Biochemist: What is the target, and where does the binder sit?

Structural biologist: It is a DUF1795 domain-containing protein from Solimonas, possibly just one domain of it. The site is a partly hydrophobic face of strands, bordered by loops and a helix. All structures and binding effects here are computed rather than measured, so they may be mistaken.

Biochemist: The target sequence is MRRLLWSILLLAGVAGCQHEPGPRPVDVPATGMQLQLPGSWQLDSSPGSLLFALPVEQGKVVGRSFFLVSSDPMREQPSGRPATLESYVQFKEAQGRAQARDYRVVESRRLQLDGVEVELREVELGGQMETRRSLAGLLVRGQEGLLLVGSAPADDFPRLRRDFEGVIRSLRWNDAVP

The starting design, a 72-residue minibinder, is MKEMLEKIREFLKGKEPDRSQEALKELLELAMERAESGDPDDDELESYFAAVLFLFRQMVGDDPEEIEEVLS

A model of the two together, with the target as the first chain:
């Protein structure tokens, strides 16, 4: 009985119910955060400085699409005020508007993720060659702005948005957050 | 594509590294390594290129003249 059930489980697992592995925890050590990435995604990070991952659908990388974590130092804000989430959001919005031919905020809201306030923001960026959509999580920790962003061509983004949001919402801190 | 990556690499030589510049530098080196493996229509390479441009623009994004100077 137990050996037959074991054999059935092995065959079911091998026989192809598993097109996509389950989520995997990934550390971003320079930031102290951990995220849950779709197991099918291609992870290509170096220790210590960034997370970079490629979304995968049906065993293929989705071209011109990515998820990454980056940081911005906030010591020299234009106002001279201490870094706040509001000032960081305004800074990133100003950057986006200066760079894109068309820049549109599709949706934004505030979340609490493991004790830290995060701005979740979807934007559309119009360029000469293509239109892109991005979903970003913005937060401040100490004197540092952190950006978690999933980006894709606008035609591909609707299929990836749930996964991008799931990764951002999975944010946990490896140490206690003050 | 590879030529633009080299221009960004050269730009980074003149900068004091911070965490965001280290991230761009690391991603740029991965993109260059992938480009040398050789299929110019590779979806993976296109995603690396998109990410490098994203980070570069985030780093220099309040100075459009600097962006044009580096990438031209």
């Amino acid at each position: 009985m137990r050996r037959l059930l074991w054999s059935i489980l092995l065959l079911a697992g091998v026989a192809g119910c598993q097109h996509e592995p389950g989520p995997r925890p990934v550390d971003v050590p320079a930031t102290g955060m951990q995220l849950q990435l779709p197991g099918s995604w291609q992870l290509d990070s170096s220790p210590g400085s960034l997370l970079f991952a490629l979304p995968v659908e049906q065993g293929k990388v989705v071209g011109r699409s990515f998820f990454l974590v980056s940081s911005d130092p906030m010591r020299e804000q234009p106002s001279g005020r201490p870094a706040t989430l509001e000032s960081y959001v305004q800074f990133k919005e100003a950057q986006g508007r200066a760079q894109a031919r068309d820049y549109r905020v599709v949706e934004s809201r505030r979340l609490q993720l493991d004790g830290v306030e995060v701005e979740l923001r979807e934007v559309e960026l119009g360029g000469q060659m293509e239109t892109r959509r991005s979903l970003a999580g913005l937060l401040v920790r100490g004197q540092e702005g952190l950006l978690l962003v999933g980006s894709a061509p606008a035609d591909d983004f609707p299929r990836l948005r749930r996964d991008f949001e799931g990764v951002i919402r999975s944010l946990r801190w490896n140490d206690a957050v003050p | 594509m590879k030529e633009m990556l080299e221009k960004i690499r050269e730009f980074l030589k003149g900068k004091e590294p911070d965490r965001s510049q280290e991230a761009l530098k690391e991603l740029l080196e991965l993109a260059m390594e992938r480009a040398e493996s050789g299929d110019p229509d590779d979806d993976e390479l296109e995603s690396y290129f998109a990410a490098v441009l994203f980070l570069f623009r985030q780093m220099v994004g309040d100075d459009p003249e600097e962006i044009e100077e580096v990438l031209s």

Each variant is made from and compared with the best design so far, the reference. What does E26T/S47W/Y48Q/A50W do?

Structural biologist: Binder S47 hydrogen-bonds to the target backbone at V62, R64 and S65, and Y48 to target D44. A50 rests against target R64 and F66, while E26 grazes a loop. Predicted binding is far weaker, and the variant cannot be placed reliably. Two tryptophans probably overfill a space suited to small residues.

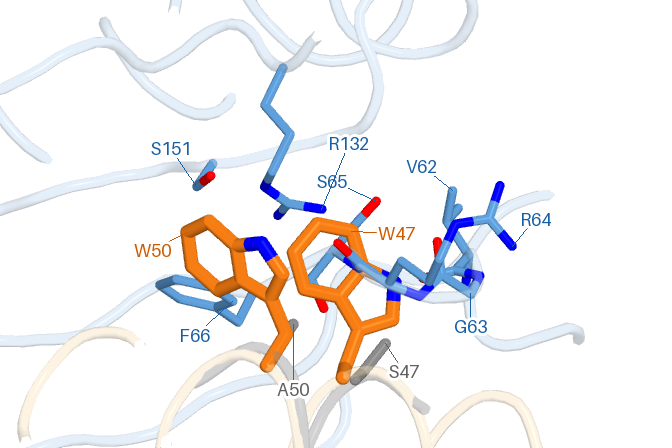
S47W and A50W, overlaid on the earlier pose near target V62 to F66, with old side chains gray, new ones orange and target residues blue. Throughout, dashed lines are the polar contacts of just the one model drawn; the description keeps to bonds found in a majority of the models.

Biochemist: What about D18N?

Structural biologist: This binder loop residue brushes target P73. The mutation is predicted to be neutral. Asparagine keeps that light contact, so the charge seems unimportant.

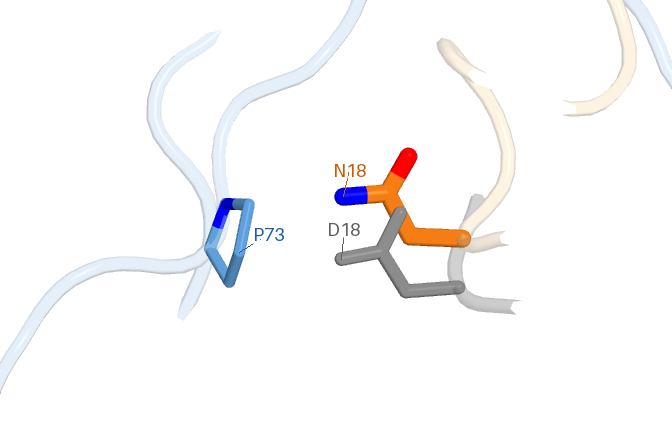
D18N beside target P73.

Biochemist: And K2I/S20L/A23S/R57Q?

Structural biologist: Binder K2 has no lasting contact, S20 skims target S71, A23 lies against target L50, and R57 meets target Q99. The variant is expected to be a stronger binder and becomes the reference. S23 adds a hydrogen bond to target S49, L20 skims target S70 to D72, and Q57 keeps the Q99 contact. The added bond may help, but no mutation is isolated.

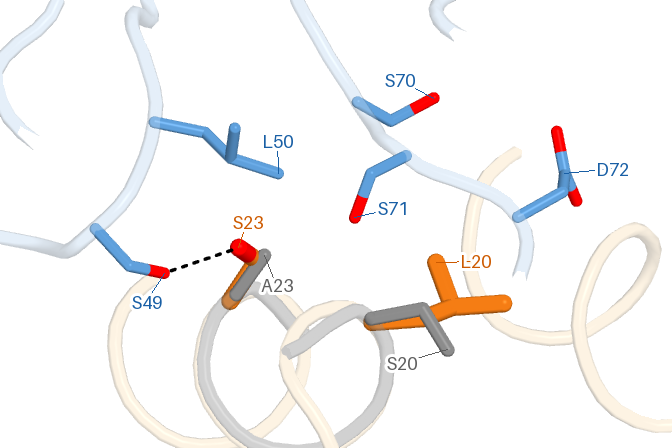
A23S and S20L near target S49, L50 and S70 to D72.

Biochemist: What happens with R19S?

Structural biologist: Binder R19 touches target A30 and L50 and forms a salt bridge with target E144. Predicted binding is stronger, and R19S is carried forward. Serine makes only faint contacts, but binder S23 gains a hydrogen bond to target S70, L27 reaches target L50, and D18 settles against target P73. Removing the long arginine probably lets the second helix seat better, outweighing the lost bridge.

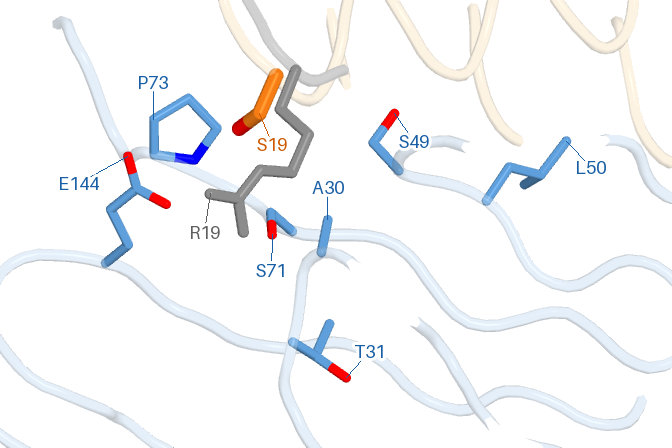
R19S among target A30, L50, S71 and E144.

Biochemist: How does D18E/L20M/S23G/E44N compare?

Structural biologist: Binder D18 and L20 touch target P73, S23 bonds to target S49 and S70, and E44 to target Q42. The variant is inferior by the score. N44 keeps its bond, but the P73 contacts go, and glycine retains only a backbone bond to S49. The second helix's looser grip may be responsible.

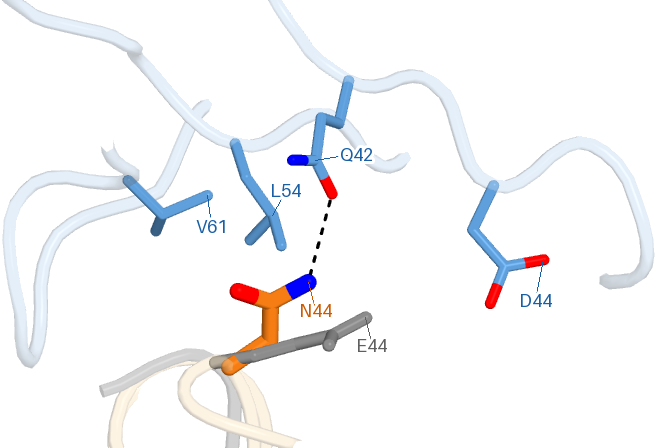
E44N near target Q42, D44, L54 and V61.

Biochemist: What about E44A/E46P/F54P/Q57M?

Structural biologist: Binder F54 nestles among target F66, L68, L147 and V149. E44, E46 and Q57 engage target Q42, R64 and Q99, respectively. The combination is predicted to be strongly deleterious. The pose moves and those contacts largely vanish. Prolines probably distort the third helix, and position 54 loses its aromatic anchor.

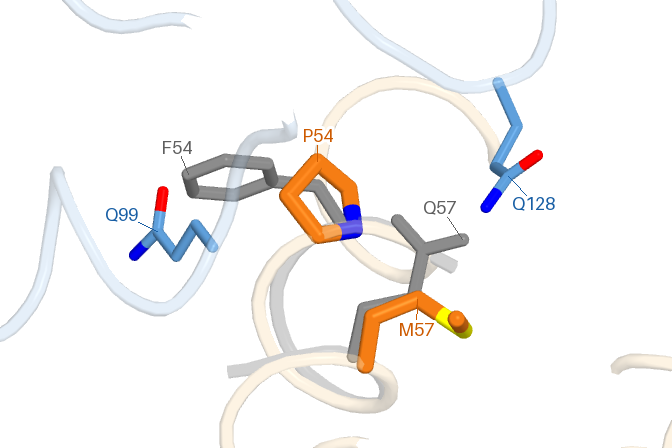
F54P and Q57M near target Q99 and Q128, with the old binder overlaid on the new pose.

Biochemist: And Y48I?

Structural biologist: Binder Y48 bonds to target D44 and leans on target F52. Predicted binding is about the same, so the reference stays. Isoleucine keeps the F52 contact, while binder E26 gains hydrogen bonds to target G48 and S49, perhaps offsetting the lost one.

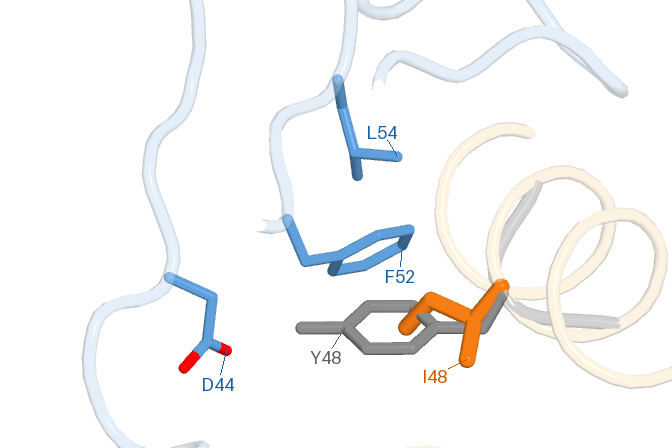
Y48I with target D44, F52 and L54.

Biochemist: What does E36K do?

Structural biologist: Binder E36 has no lasting target contact. The charge reversal is predicted to be neutral, probably because lysine also stays clear of the target.

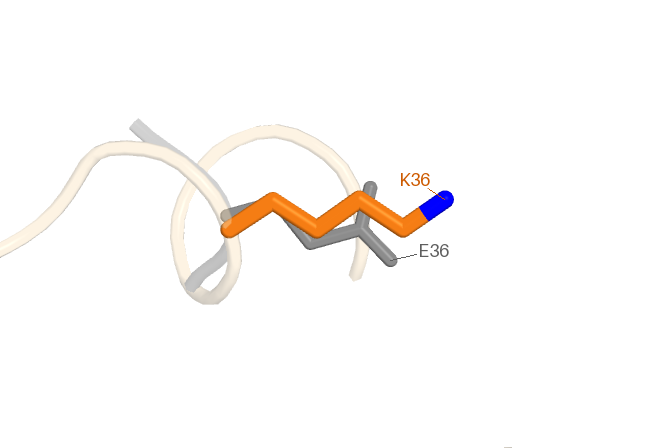
E36K, with no target residue close enough to draw.

Biochemist: How about E26S/L27F/E44L/V60A?

Structural biologist: Binder L27 contacts target L50 and F52, and E44 bonds to target Q42. E26 and V60 only graze the target. This is expected to be a much weaker binder. F27 keeps F52 but loses L50, leucine cannot bond to Q42, and binder S23 loses target S70. The larger ring may unseat the second helix.

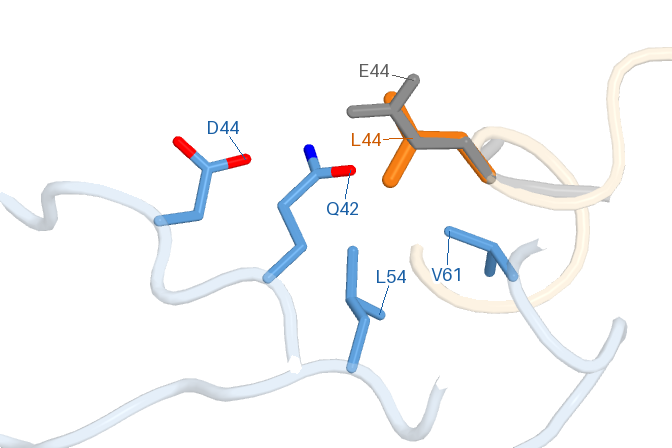
E44L near target Q42, D44 and L54.

Biochemist: And E22K/E26K/L27M/A51E?

Structural biologist: Binder E22 and E26 skim the loop around target S49, while L27 and A51 both meet target F52. Predicted binding is much weaker. The binder repositions, with E51 bonding to target S46 and S49, and M27 moving to target P47. A carboxylate probably suits the aromatic patch poorly.

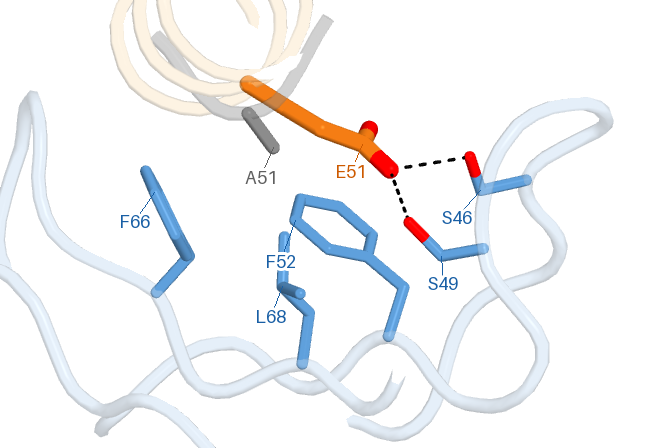
A51E among target S46, S49, F52 and F66.

Biochemist: What about A51G?

Structural biologist: The binder's alanine sits against target F52 and F66. The variant is level with the reference by the score. Glycine hardly reaches either ring, so the methyl group appears dispensable.

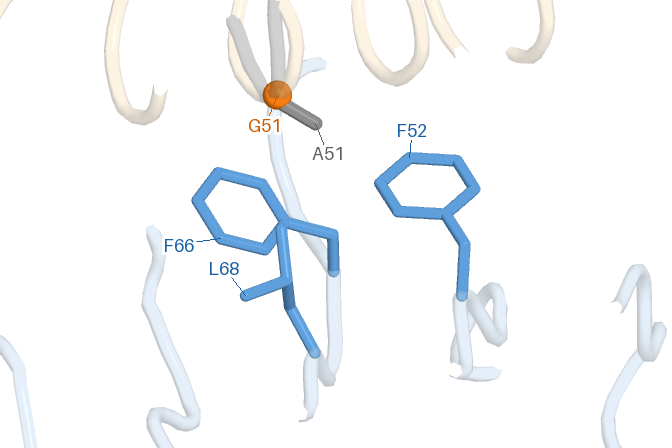
A51G facing target F52, F66 and L68.

Biochemist: How does P17E/D18N/R34K/E46D fare?

Structural biologist: Binder P17 lacks a steady contact, D18 touches target P73, and R34 and E46 form salt bridges with target D44 and R64, respectively. The set is predicted to be neutral. N18 still touches P73 and D46 touches R64, but both bridges go, suggesting they contribute little.

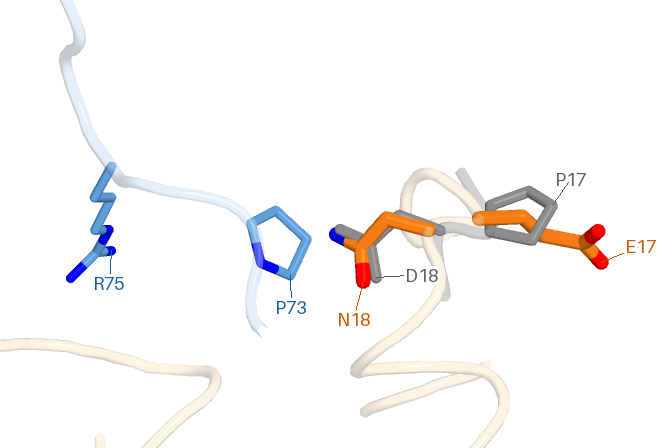
D18N and P17E near target P73 and R75.

Biochemist: And K7R?

Structural biologist: K7, in the binder's first helix, holds no target contact. Predicted binding is essentially unchanged, as fits a conservative swap that stays outside the interface.

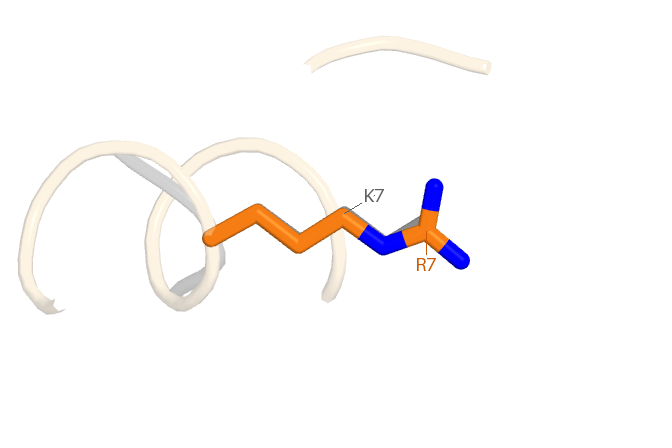
K7R, with no target residue within drawing range.

Biochemist: What about E6D/L20Q/Y48I/A51G?

Structural biologist: Binder E6 is off the interface, L20 touches target P73, and Y48 and A51 flank target F52. The variant is expected to be a weaker binder. Q20 bonds to target S71 and D72, but binder S23 loses bonds to target S49 and S70. Y48I and A51G were each tolerated alone, so either their losses add up or another mutation, plausibly L20Q, is costly.

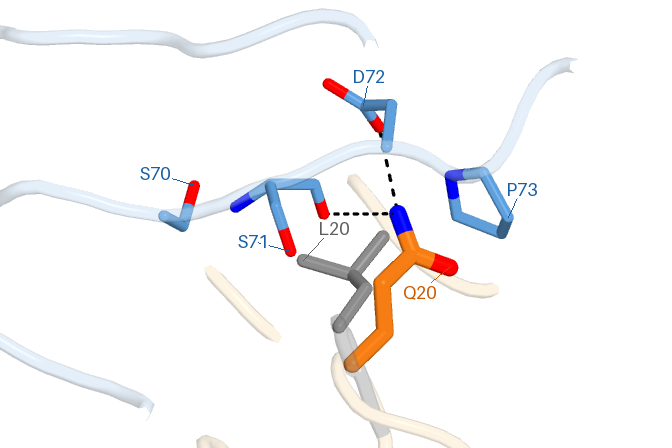
L20Q beside target S70 to P73.

Biochemist: What does E26V/E44R/A50S/F54L do?

Structural biologist: Binder E26 grazes a loop, E44 bonds to target Q42 near the like-charged target D44, A50 meets target R64 and F66, and F54 fills the hydrophobic patch. The variant is far inferior by the score. R44 gains a salt bridge with target D44, but the new leucine keeps only target F66, and binder S23 loses bonds. The reduced packing probably outweighs the better charge pairing.

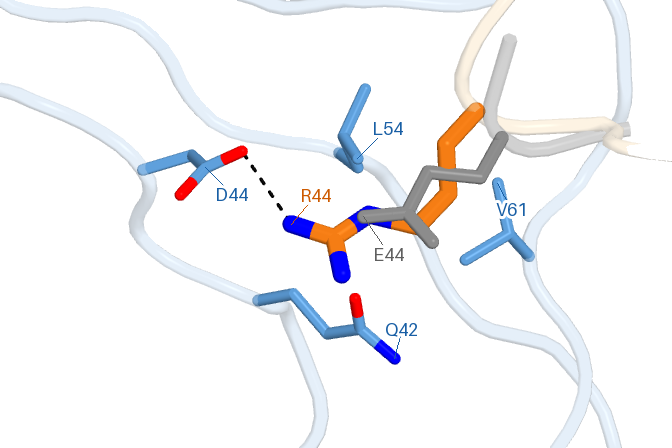
E44R near target Q42, D44 and L54.

Biochemist: And E16M/L27F/L30I/S47A?

Structural biologist: Binder E16 and L30 make little or no contact, L27 meets target L50 and F52, and S47 bonds to the target backbone. Predicted binding is far weaker. F27 keeps both partners, but alanine cannot make serine's bonds, and the contacts with target P73 disappear. Losing the hydroxyl is a likely cause, though the larger ring may contribute.

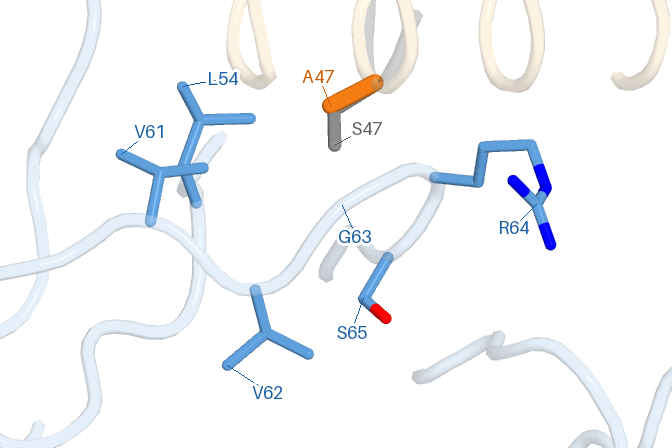
S47A beside target V62 to S65.

Biochemist: How about L27H/Y48K/A51L/L55M?

Structural biologist: Binder L27, Y48 and A51 surround target F52, and L55 touches target L68. Together the mutations are predicted to be strongly deleterious. The pose changes: H27 bonds to target S49 and K48 pairs with target D44, but M55 loses contact. L51 reaches target L68, and its bulk may displace the binder.

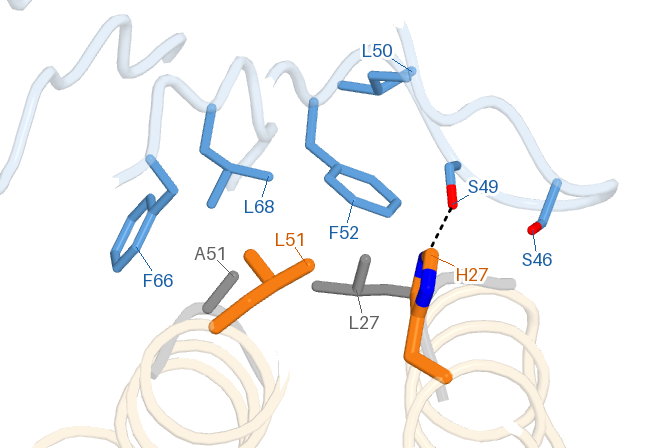
A51L and L27H near target S49, F52, F66 and L68.

Biochemist: Which design is best overall, and what does this target want?

Structural biologist: The best carries K2I/R19S/S20L/A23S/R57Q. It has a confidently modelled interface and is superior to the start by the score. Its sequence is MIEMLEKIREFLKGKEPDSLQESLKELLELAMERAESGDPDDDELESYFAAVLFLFQQMVGDDPEEIEEVLS

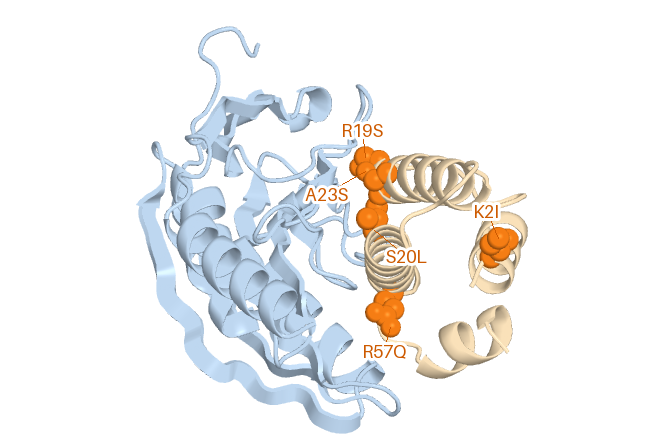
The final complex, target pale blue and binder pale orange, with side chains that differ from the start as orange spheres.

Structural biologist: The predictions favor a third helix with aromatic F54 and aliphatic L55 on the target's hydrophobic strands, small residues at 50 and 51, and S47 bonding to the target backbone. Binder position 48 accepts tyrosine or isoleucine against target F52, while Q57 and Q58 bond to the target's helix. On the second helix, they favor serine over arginine at 19, leucine at 20 and 27, and serine at 23 for target S49 and S70.

Most of these preferences are inferred from combined mutations, with R19S the only isolated gain. The predictions argue against prolines in the third helix, bulk at 47, 50 or 51, charge at 51, and trading hydrophobic packing for salt bridges.